Mutational analysis of a minibinder against AIF-6

The target is the archaeal protein AIF-6.

Target sequence: MQIVNFYNNPNIGIFFYTTDKFTIIPTITPENIKKELKTELKTELVETNIYNSSAVSIFLAGDEKVLFAPNIINKDERKILEKIKGIKLVILDTKLNALGNNIIINKNTAFVNPNFEDKTVKMIEENGYKVVKGRIGEVDTVGANIVKFGDKALITPDATNDEIKILNKELGLECEKGMINNSKIVKSGVIVNRNGMLISNYAMGSEMLLLEELWRNGY

Starting minibinder sequence: MSPELREQFIEVLKVGAKTAKEELGDEKSADDIQDFLDAVNNADLGDDPNEVSEFLFSPDHLDGLIVLYSYVPAEYYKIIDRVMAVAFFGKN

The predicted pose of the binder on its target:
Amino acid sequence: MQIVNFYNNPNIGIFFYTTDKFTIIPTITPENIKKELKTELKTELVETNIYNSSAVSIFLAGDEKVLFAPNIINKDERKILEKIKGIKLVILDTKLNALGNNIIINKNTAFVNPNFEDKTVKMIEENGYKVVKGRIGEVDTVGANIVKFGDKALITPDATNDEIKILNKELGLECEKGMINNSKIVKSGVIVNRNGMLISNYAMGSEMLLLEELWRNGY
Amino acid sequence: MSPELREQFIEVLKVGAKTAKEELGDEKSADDIQDFLDAVNNADLGDDPNEVSEFLFSPDHLDGLIVLYSYVPAEYYKIIDRVMAVAFFGKN
Repeated sequence: MQIVNFYNNPNIGIFFYTTDKFTIIPTITPENIKKELKTELKTELVETNIYNSSAVSIFLAGDEKVLFAPNIINKDERKILEKIKGIKLVILDTKLNALGNNIIINKNTAFVNPNFEDKTVKMIEENGYKVVKGRIGEVDTVGANIVKFGDKALITPDATNDEIKILNKELGLECEKGMINNSKIVKSGVIVNRNGMLISNYAMGSEMLLLEELWRNGY
Repeated sequence: MSPELREQFIEVLKVGAKTAKEELGDEKSADDIQDFLDAVNNADLGDDPNEVSEFLFSPDHLDGLIVLYSYVPAEYYKIIDRVMAVAFFGKN
């Protein structure tokens, strides 16, 4: 577990998209933060914005096999993402461009915002995922309210017991309620893969203990 | 934050709250965006990156900021990024 200071922003999880294979970082990322990301996550770094935004992780979703990106990305960004080895880039044509806020994937099942168009659902299915539509904390932006630690997850305190049961049944996720940086938007507070995790200097000691437990037991 | 950028950000928040509530029926996200809009309307935000950062990324407002990307047209993302740039780089 590494503590980082990214422009005094506690919400580091909106800027960096990571898998076990690579980490995508915005072009504003300072060199010292690049070193910390590489050391903790043990991945190659891919430097690009998404639609010229530094909020890279908001726009991207996927796993170690498929990277979903919105059709609004520019040509240069698309070329950079296409060069990532060992991953299939899939462009989704949707009004819900913030894919990271709207999709969570585990065990070949995608749990998605219920307002995704049928054509978008079909594209996700064609790429090997069962699609389940639902809510977390009774909001449609399901990806913002949950963060995976392998088969474990931290989920917003606003999640209902029925939502947690569905996530366990359909995705095989074992969810624990909690916050990061005293925020219910838990995806924003941590960057994690099987090799390590990064948090802001705003994380509380009790939050850090829960994150470490989830990480140890989820991978 | 310039008066122009502030007014543009207020418009983005209004569109986001309306879309979440009226077009998609996501009442909790609409309330989160509306609370953030109300806070922006009442705030005296200057150009100090620390003050803007504390405001934008406060636990009280973060819910509205994050969900906003799902409820506004893509042409508004540049306005959100300009607001975030004040929090990153400001005017020192």

Every structure and binding outcome described here is a computational prediction, and none has been measured.

1. Leu24Arg, in the binder's first helix, leaves predicted binding about the same. The mutation exchanges a hydrophobic side chain for a long, positively charged one. Neither the starting design nor the mutant can be placed reliably on the target, so there are no contacts to compare, and the starting design remains the parent sequence.

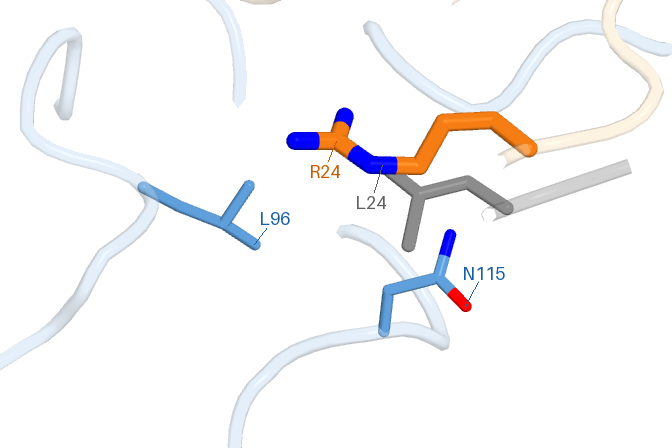
Leu24Arg near target Leu96 and Asn115, with the old side chain in gray, the new one in orange and target residues in blue, as in all the close-ups. In every panel, a dashed line is a polar contact in that particular model; some don't hold up in repeat predictions, and the text doesn't count them.

2. Lys28Met, in the second helix, is predicted to be neutral. Methionine keeps much of lysine's length without its charge, but the binder's position on the target stays uncertain, and the mutation is not retained.

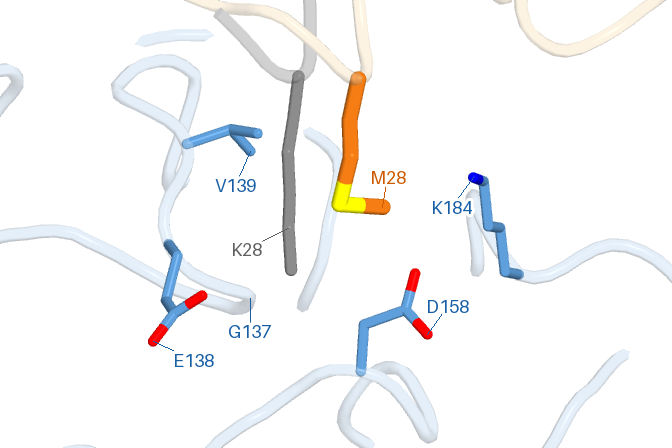
Lys28Met beside target Gly137, Glu138, Val139, Asp158 and Lys184.

3. The triple mutant Tyr69Phe + Asp81His + Phe88Tyr is expected neither to help nor to hurt. It removes a hydroxyl from the third helix, while in the fourth it replaces a carboxylate with an imidazole and adds a hydroxyl. With no dependable model of the complex, this says little about any of the three positions, and the parent sequence is unchanged.

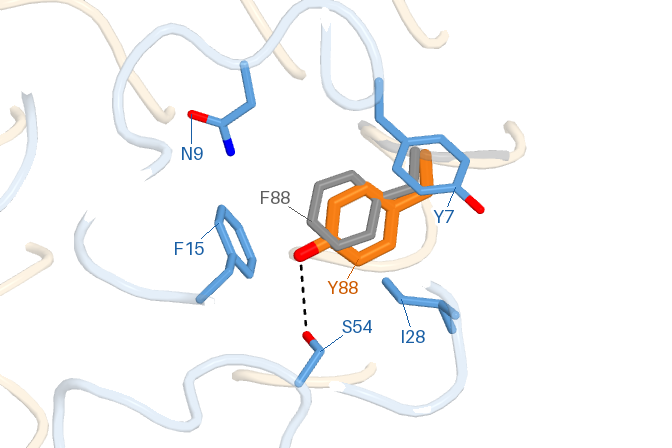
Phe88Tyr, one of the three mutations, with target Tyr7, Asn9, Phe15, Ile28 and Ser54.

4. With Leu24Val, predicted binding again hardly moves. A shorter, branched hydrophobic residue in the first helix does no more than arginine did to establish a binding mode, and the leucine stays.

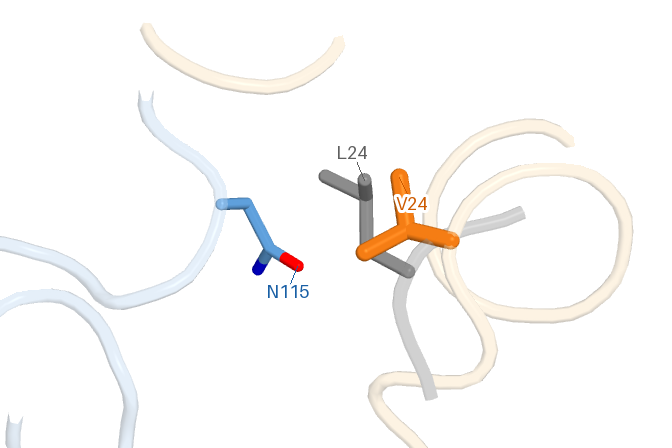
Leu24Val shown with target Asn115.

5. Lys28Gln makes no appreciable difference to predicted binding. The neutral amide can both donate and accept hydrogen bonds, but the placement of the binder is too uncertain to assign it a partner. The parent sequence keeps its lysine.

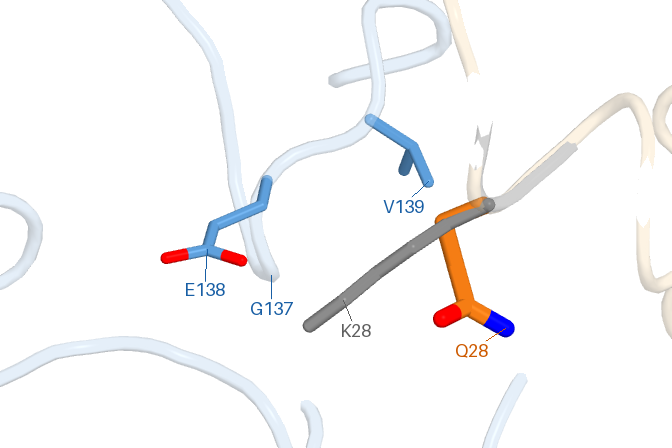
Lys28Gln next to target Gly137, Glu138 and Val139.

6. Asp26Lys, a charge reversal in the loop between the first two helices, is predicted to have little effect. The complex is poorly defined with either charge, so no preference can be inferred, and the mutation is set aside.

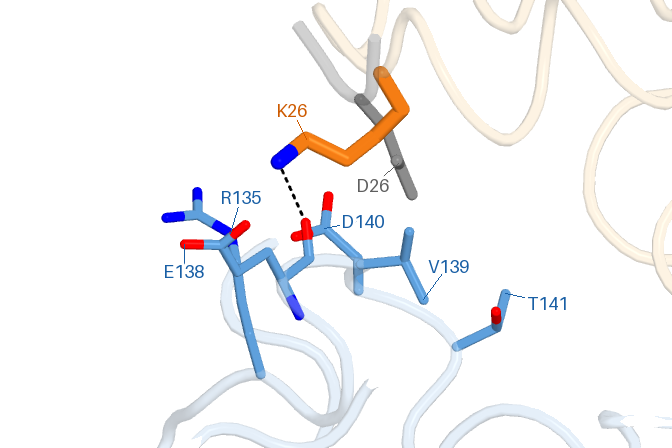
Asp26Lys among target Arg135, Glu138, Val139, Asp140 and Thr141.

7. Leu62Asn, in the third helix, is predicted to be advantageous. The binder now adopts a credible position on the target, in which its Asn62 forms a hydrogen bond with target Asn11. Leucine's side chain cannot make such a bond, so the amide may help to set the binder's orientation, although there is no reliable earlier complex for comparison. This mutant becomes the parent sequence.

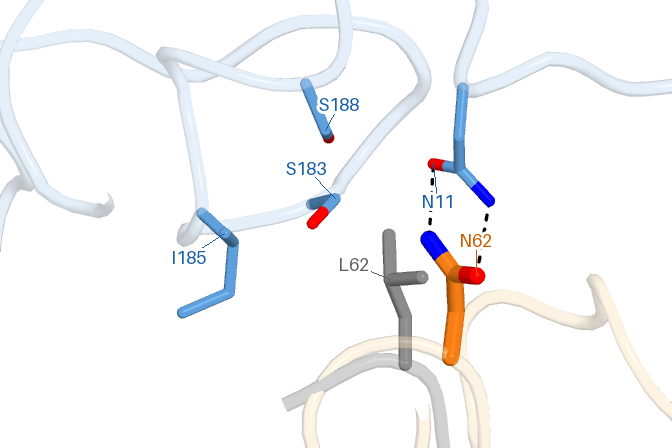
Leu62Asn with target Asn11, Ser183, Ile185 and Ser188.

8. Predicted binding is weaker with Ala74Ile, in the fourth helix. Binder Ala74 rests against target Ile72, and the larger isoleucine touches that same residue without finding another partner. The contacts alone do not explain the loss. One possibility is that a side chain branched at the β-carbon fits awkwardly here or suits the helix less well. Alanine is kept.

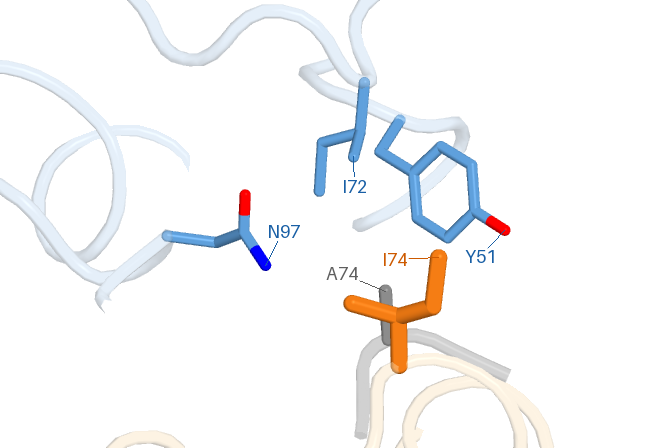
Ala74Ile facing target Tyr51, Ile72 and Asn97.

9. Asp81Glu, also in the fourth helix, is predicted to be tolerated, with no clear gain. Binder Asp81 lies against target Ser53 and hydrogen-bonds to it. Glutamate preserves both interactions and reaches further, bonding also to target Ser54, including its backbone. The extra bonding may be offset by the cost of ordering a more flexible side chain. Either acid appears to suit these serines, and the parent sequence retains aspartate.

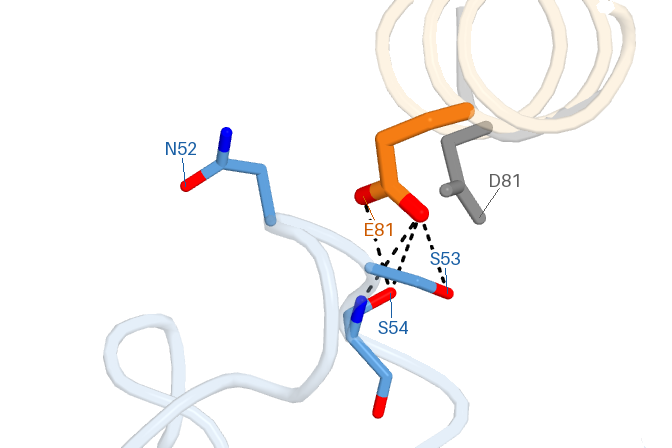
Asp81Glu alongside target Asn52, Ser53 and Ser54.

10. Ser53Pro, in a loop of the binder, is expected to help greatly. The serine only grazes target Tyr7 and Asn8, and the proline has no persistent contact with the target, so the benefit is probably indirect. Elsewhere, binder Pro59 gains a contact with target Asn182, and binder Phe88 settles against target Asn8 and Asn9. Binder Phe57 leaves target Asn9, and hydrogen bonds are lost from binder Lys28 to the target Gly137 backbone and from binder Asn50 to target Asn8. Proline restricts the backbone, and may hold the loop in a shape that lets the helices seat better. The mutant is adopted as the parent sequence.

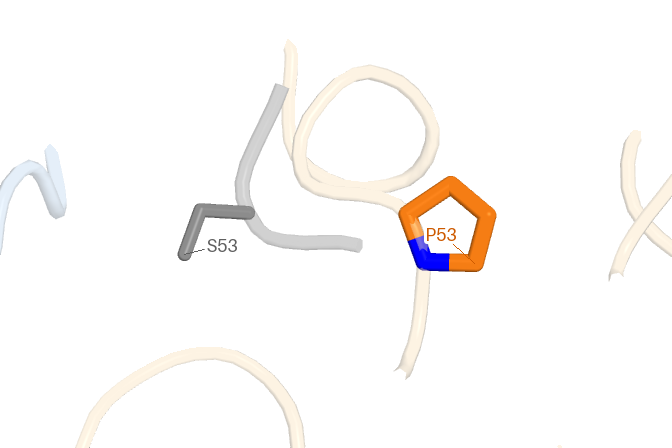
Ser53Pro, with the old binder superimposed on the new pose and no target residue near enough to be drawn.

11. Leu24Arg + Pro59Val + Ala74Phe gives stronger predicted binding. In the first helix, Leu24 has only glancing contact with target Asn115, Arg135 and Asp140, whereas Arg24 lies against Asn115 and hydrogen-bonds through its own backbone to Arg135. In the third helix, replacing Pro59 with valine moves the contact from target Asn181 and Asn182 to Ser183. In the fourth, Phe74 keeps alanine's contact with target Ile72 and adds Tyr51, a plausible partner for an aromatic ring. Binder Ser70 also switches its hydrogen bond from target Asn101 to Asn102, and binder Phe88 loses touch with target Asn8.

No single mutation can be given the credit, since Leu24Arg was tested alone only before the binder had a defined position. The result does suggest that position 74 can hold a large residue, and that isoleucine's drawback was shape more than size. All three mutations enter the parent sequence.

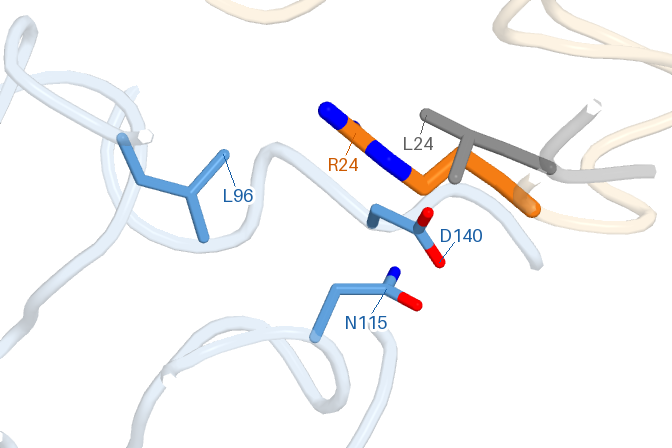
Leu24Arg, one of the three mutations, with target Leu96, Asn115 and Asp140.

12. Phe88Val, near the end of the fourth helix, is predicted to be tolerated, leaving binding much as it was. The phenylalanine contacts target Asn9, and the smaller valine contacts both Asn9 and Tyr7. This part of the interface therefore seems not to need an aromatic ring at position 88. As nothing is clearly gained, phenylalanine stays.

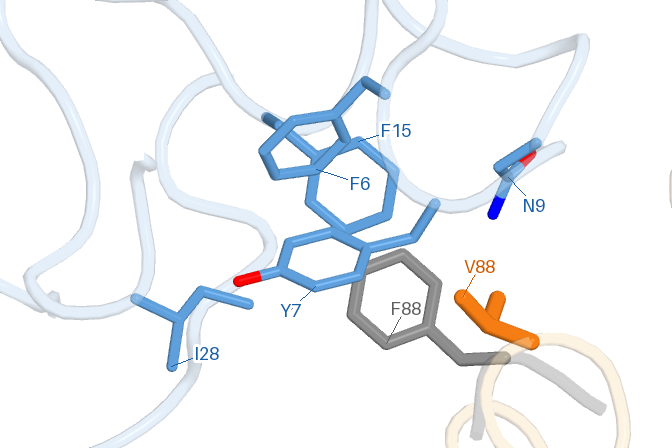
Phe88Val with target Phe6, Tyr7, Asn9, Phe15 and Ile28.

13. Tyr77Arg is predicted to be severely damaging. From the fourth helix, binder Tyr77 nestles among target Tyr51, Phe59, Ile72 and Asn97, a largely hydrophobic site well suited to a broad ring. With arginine, the binder can no longer be positioned with any certainty. The likely cause is the loss of the ring's packing, compounded by a charge placed among nonpolar groups. The mutation is discarded.

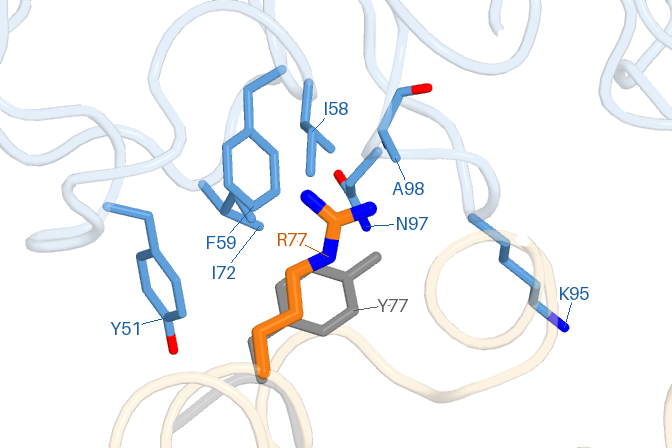
Tyr77Arg, with the mutant overlaid on the earlier design's pose, amid target Tyr51, Ile58, Phe59, Ile72, Lys95, Asn97 and Ala98.

14. Predicted binding is also much weaker with Tyr77Leu. Leucine still touches target Tyr51 and Phe59, but it does not reach Ile72 or Asn97. Other contacts shift as well. Binder Lys28 trades its salt bridge with target Asp158 for one with Glu138, and binder Val59 picks up target Pro10 and Asn181. The backbone hydrogen bond from binder Arg24 to target Arg135 disappears, as does the contact of binder Asp26 with target Asp140. Taken with the arginine mutant, this suggests that hydrophobicity is not sufficient and that the site needs tyrosine's shape and reach. Tyr77 is retained.

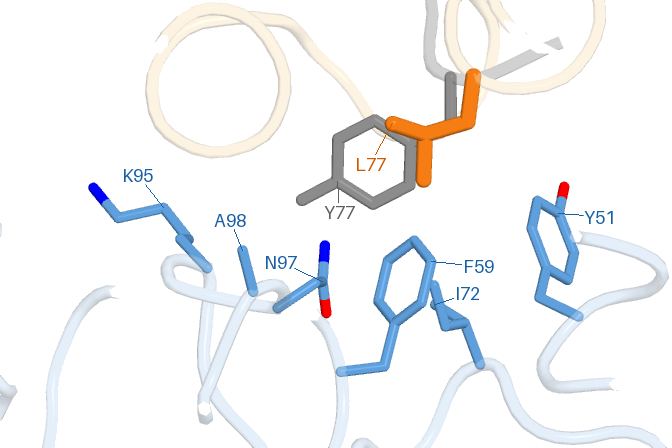
Tyr77Leu surrounded by target Tyr51, Phe59, Ile72, Lys95, Asn97 and Ala98.

15. Tyr69Phe, in the third helix, is expected to hurt considerably. Both rings lie against target Ile58 and Phe59, so the local contacts do not account for the effect. Further away, binder Arg24, Asp26 and Val59 lose their contacts with target Asn115, Asp140 and Ser183, respectively. A new salt bridge from binder Asp32 to target Lys184 and a hydrogen bond from binder Ser70 to target Asn101 do not compensate.

Only the hydroxyl is removed, so it may help to position the binder, although no hydrogen bond from it to the target is evident. The same mutation probably went unnoticed in the third mutant because that background had no defined interface to disturb. The parent sequence keeps Tyr69.

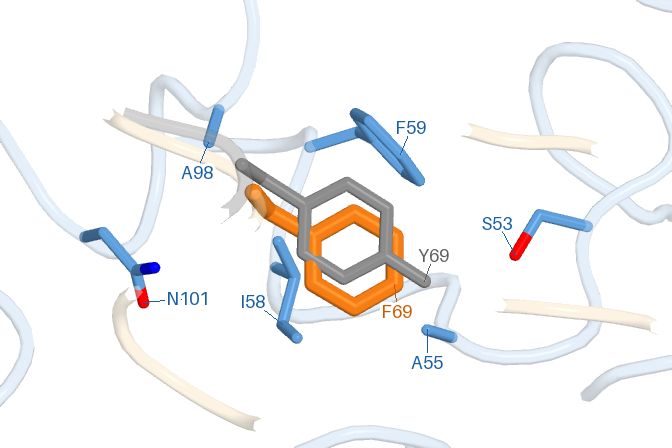
Tyr69Phe with target Ser53, Ala55, Ile58, Phe59, Ala98 and Asn101.

16. For Gly25Asp + Asp63Met + Asn92Phe, predicted binding is weaker. In the first loop, Gly25 merely brushes target Arg135, while Asp25 hydrogen-bonds to it through the binder backbone. At the C-terminus, Asn92 has no lasting partner, and Phe92 reaches target Tyr7. In the third helix, Asp63 hydrogen-bonds to target Ser183 and sits against Ile185, but methionine gives up the bond and scarcely meets Ile185. Binder Val67 also loses its contact with Ile185. The loosening around target Ser183 and Ile185 is a plausible cause, though the three mutations cannot be separated. None is carried forward.

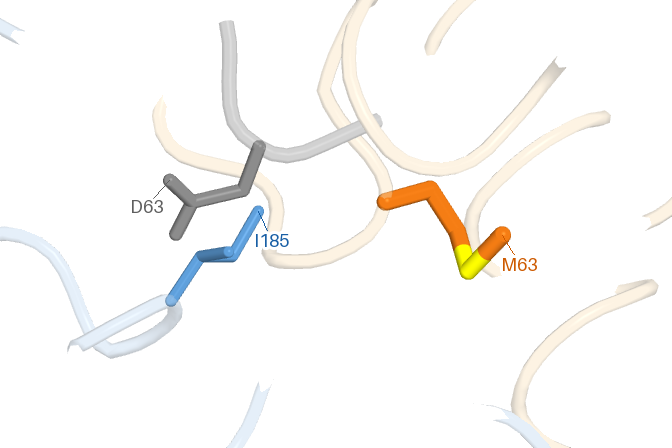
Asp63Met, one of the three mutations, near target Ile185, with the old binder superimposed on the new pose.

17. Asp81Arg is predicted to be damaging. The longer, positive side chain abandons aspartate's hydrogen bond and packing with target Ser53, instead bonding to the backbone of target Tyr51 and leaning on Asn52. Across the interface, binder Arg24 loses target Asn115 and Arg135, and binder Lys28 loses target Val139 while gaining packing against Asp158. Salt bridges form from binder Asp26 to target Arg135 and from binder Asp32 to target Lys184, yet do not make up the difference. Since glutamate keeps the Ser53 interaction and is tolerated, the site appears to favor an acidic hydrogen-bond acceptor. Asp81 is retained.

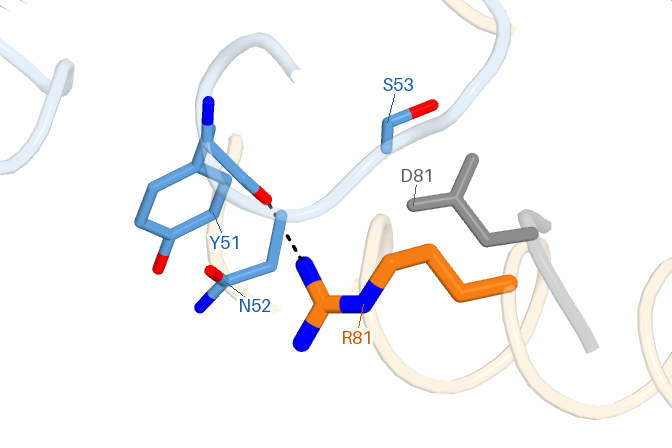
Asp81Arg beside target Tyr51, Asn52 and Ser53.

The best design overall is the eleventh mutant, which carries Leu24Arg + Ser53Pro + Pro59Val + Leu62Asn + Ala74Phe. Its interface is modelled with confidence, and its predicted binding is far stronger than that of the starting design.

Final sequence: MSPELREQFIEVLKVGAKTAKEERGDEKSADDIQDFLDAVNNADLGDDPNEVPEFLFSVDHNDGLIVLYSYVPFEYYKIIDRVMAVAFFGKN

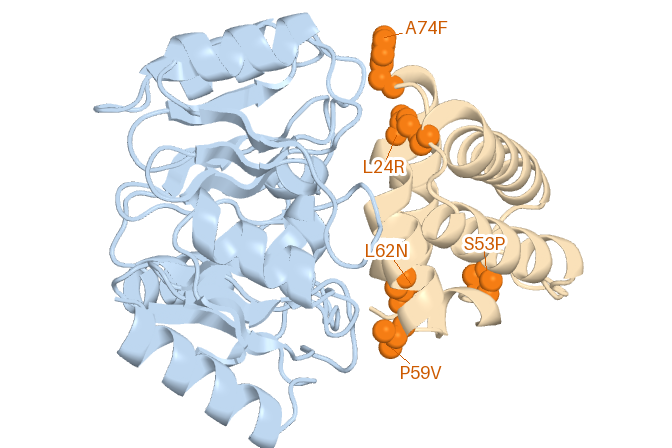
The whole final complex, with the target in pale blue, the binder in pale orange and the side chains that differ from the start as orange spheres.

Against AIF-6, the predictions favor an aromatic cluster on the binder's third and fourth helices, covering target Tyr51, Ile58, Phe59 and Ile72. Tyrosine is strongly preferred at binder positions 69 and 77, and phenylalanine fits at 74. Further hydrophobic contacts run from binder Ile66, Val67 and Tyr71 to the surface formed by target Ile14, Thr141 and Ile185, from binder Met84 to target Ile14, and from binder Phe88 and Phe89 to target Asn9 and Tyr7. Of these, only position 88 is varied, and it also accepts valine.

Around this core, the favored design places polar groups against specific partners: an acid at binder position 81 for target Ser53, Asp63 for target Ser183, Ser70 for target Asn102 and Lys28 for target Asp158. Binder Arg24 and Val59 meet target Asn115 and Ser183, though their separate contributions are unknown. Proline at 53 and asparagine at 62 are also favored, although neither is among the final design's main contacts, and both may act by shaping or orienting the binder.

The predictions argue against arginine or leucine at 77, removal of the hydroxyl at 69, isoleucine at 74, arginine at 81 and, less certainly, methionine at 63. New peripheral salt bridges are not expected to repay disruption of the tyrosine core or the established hydrogen bonds.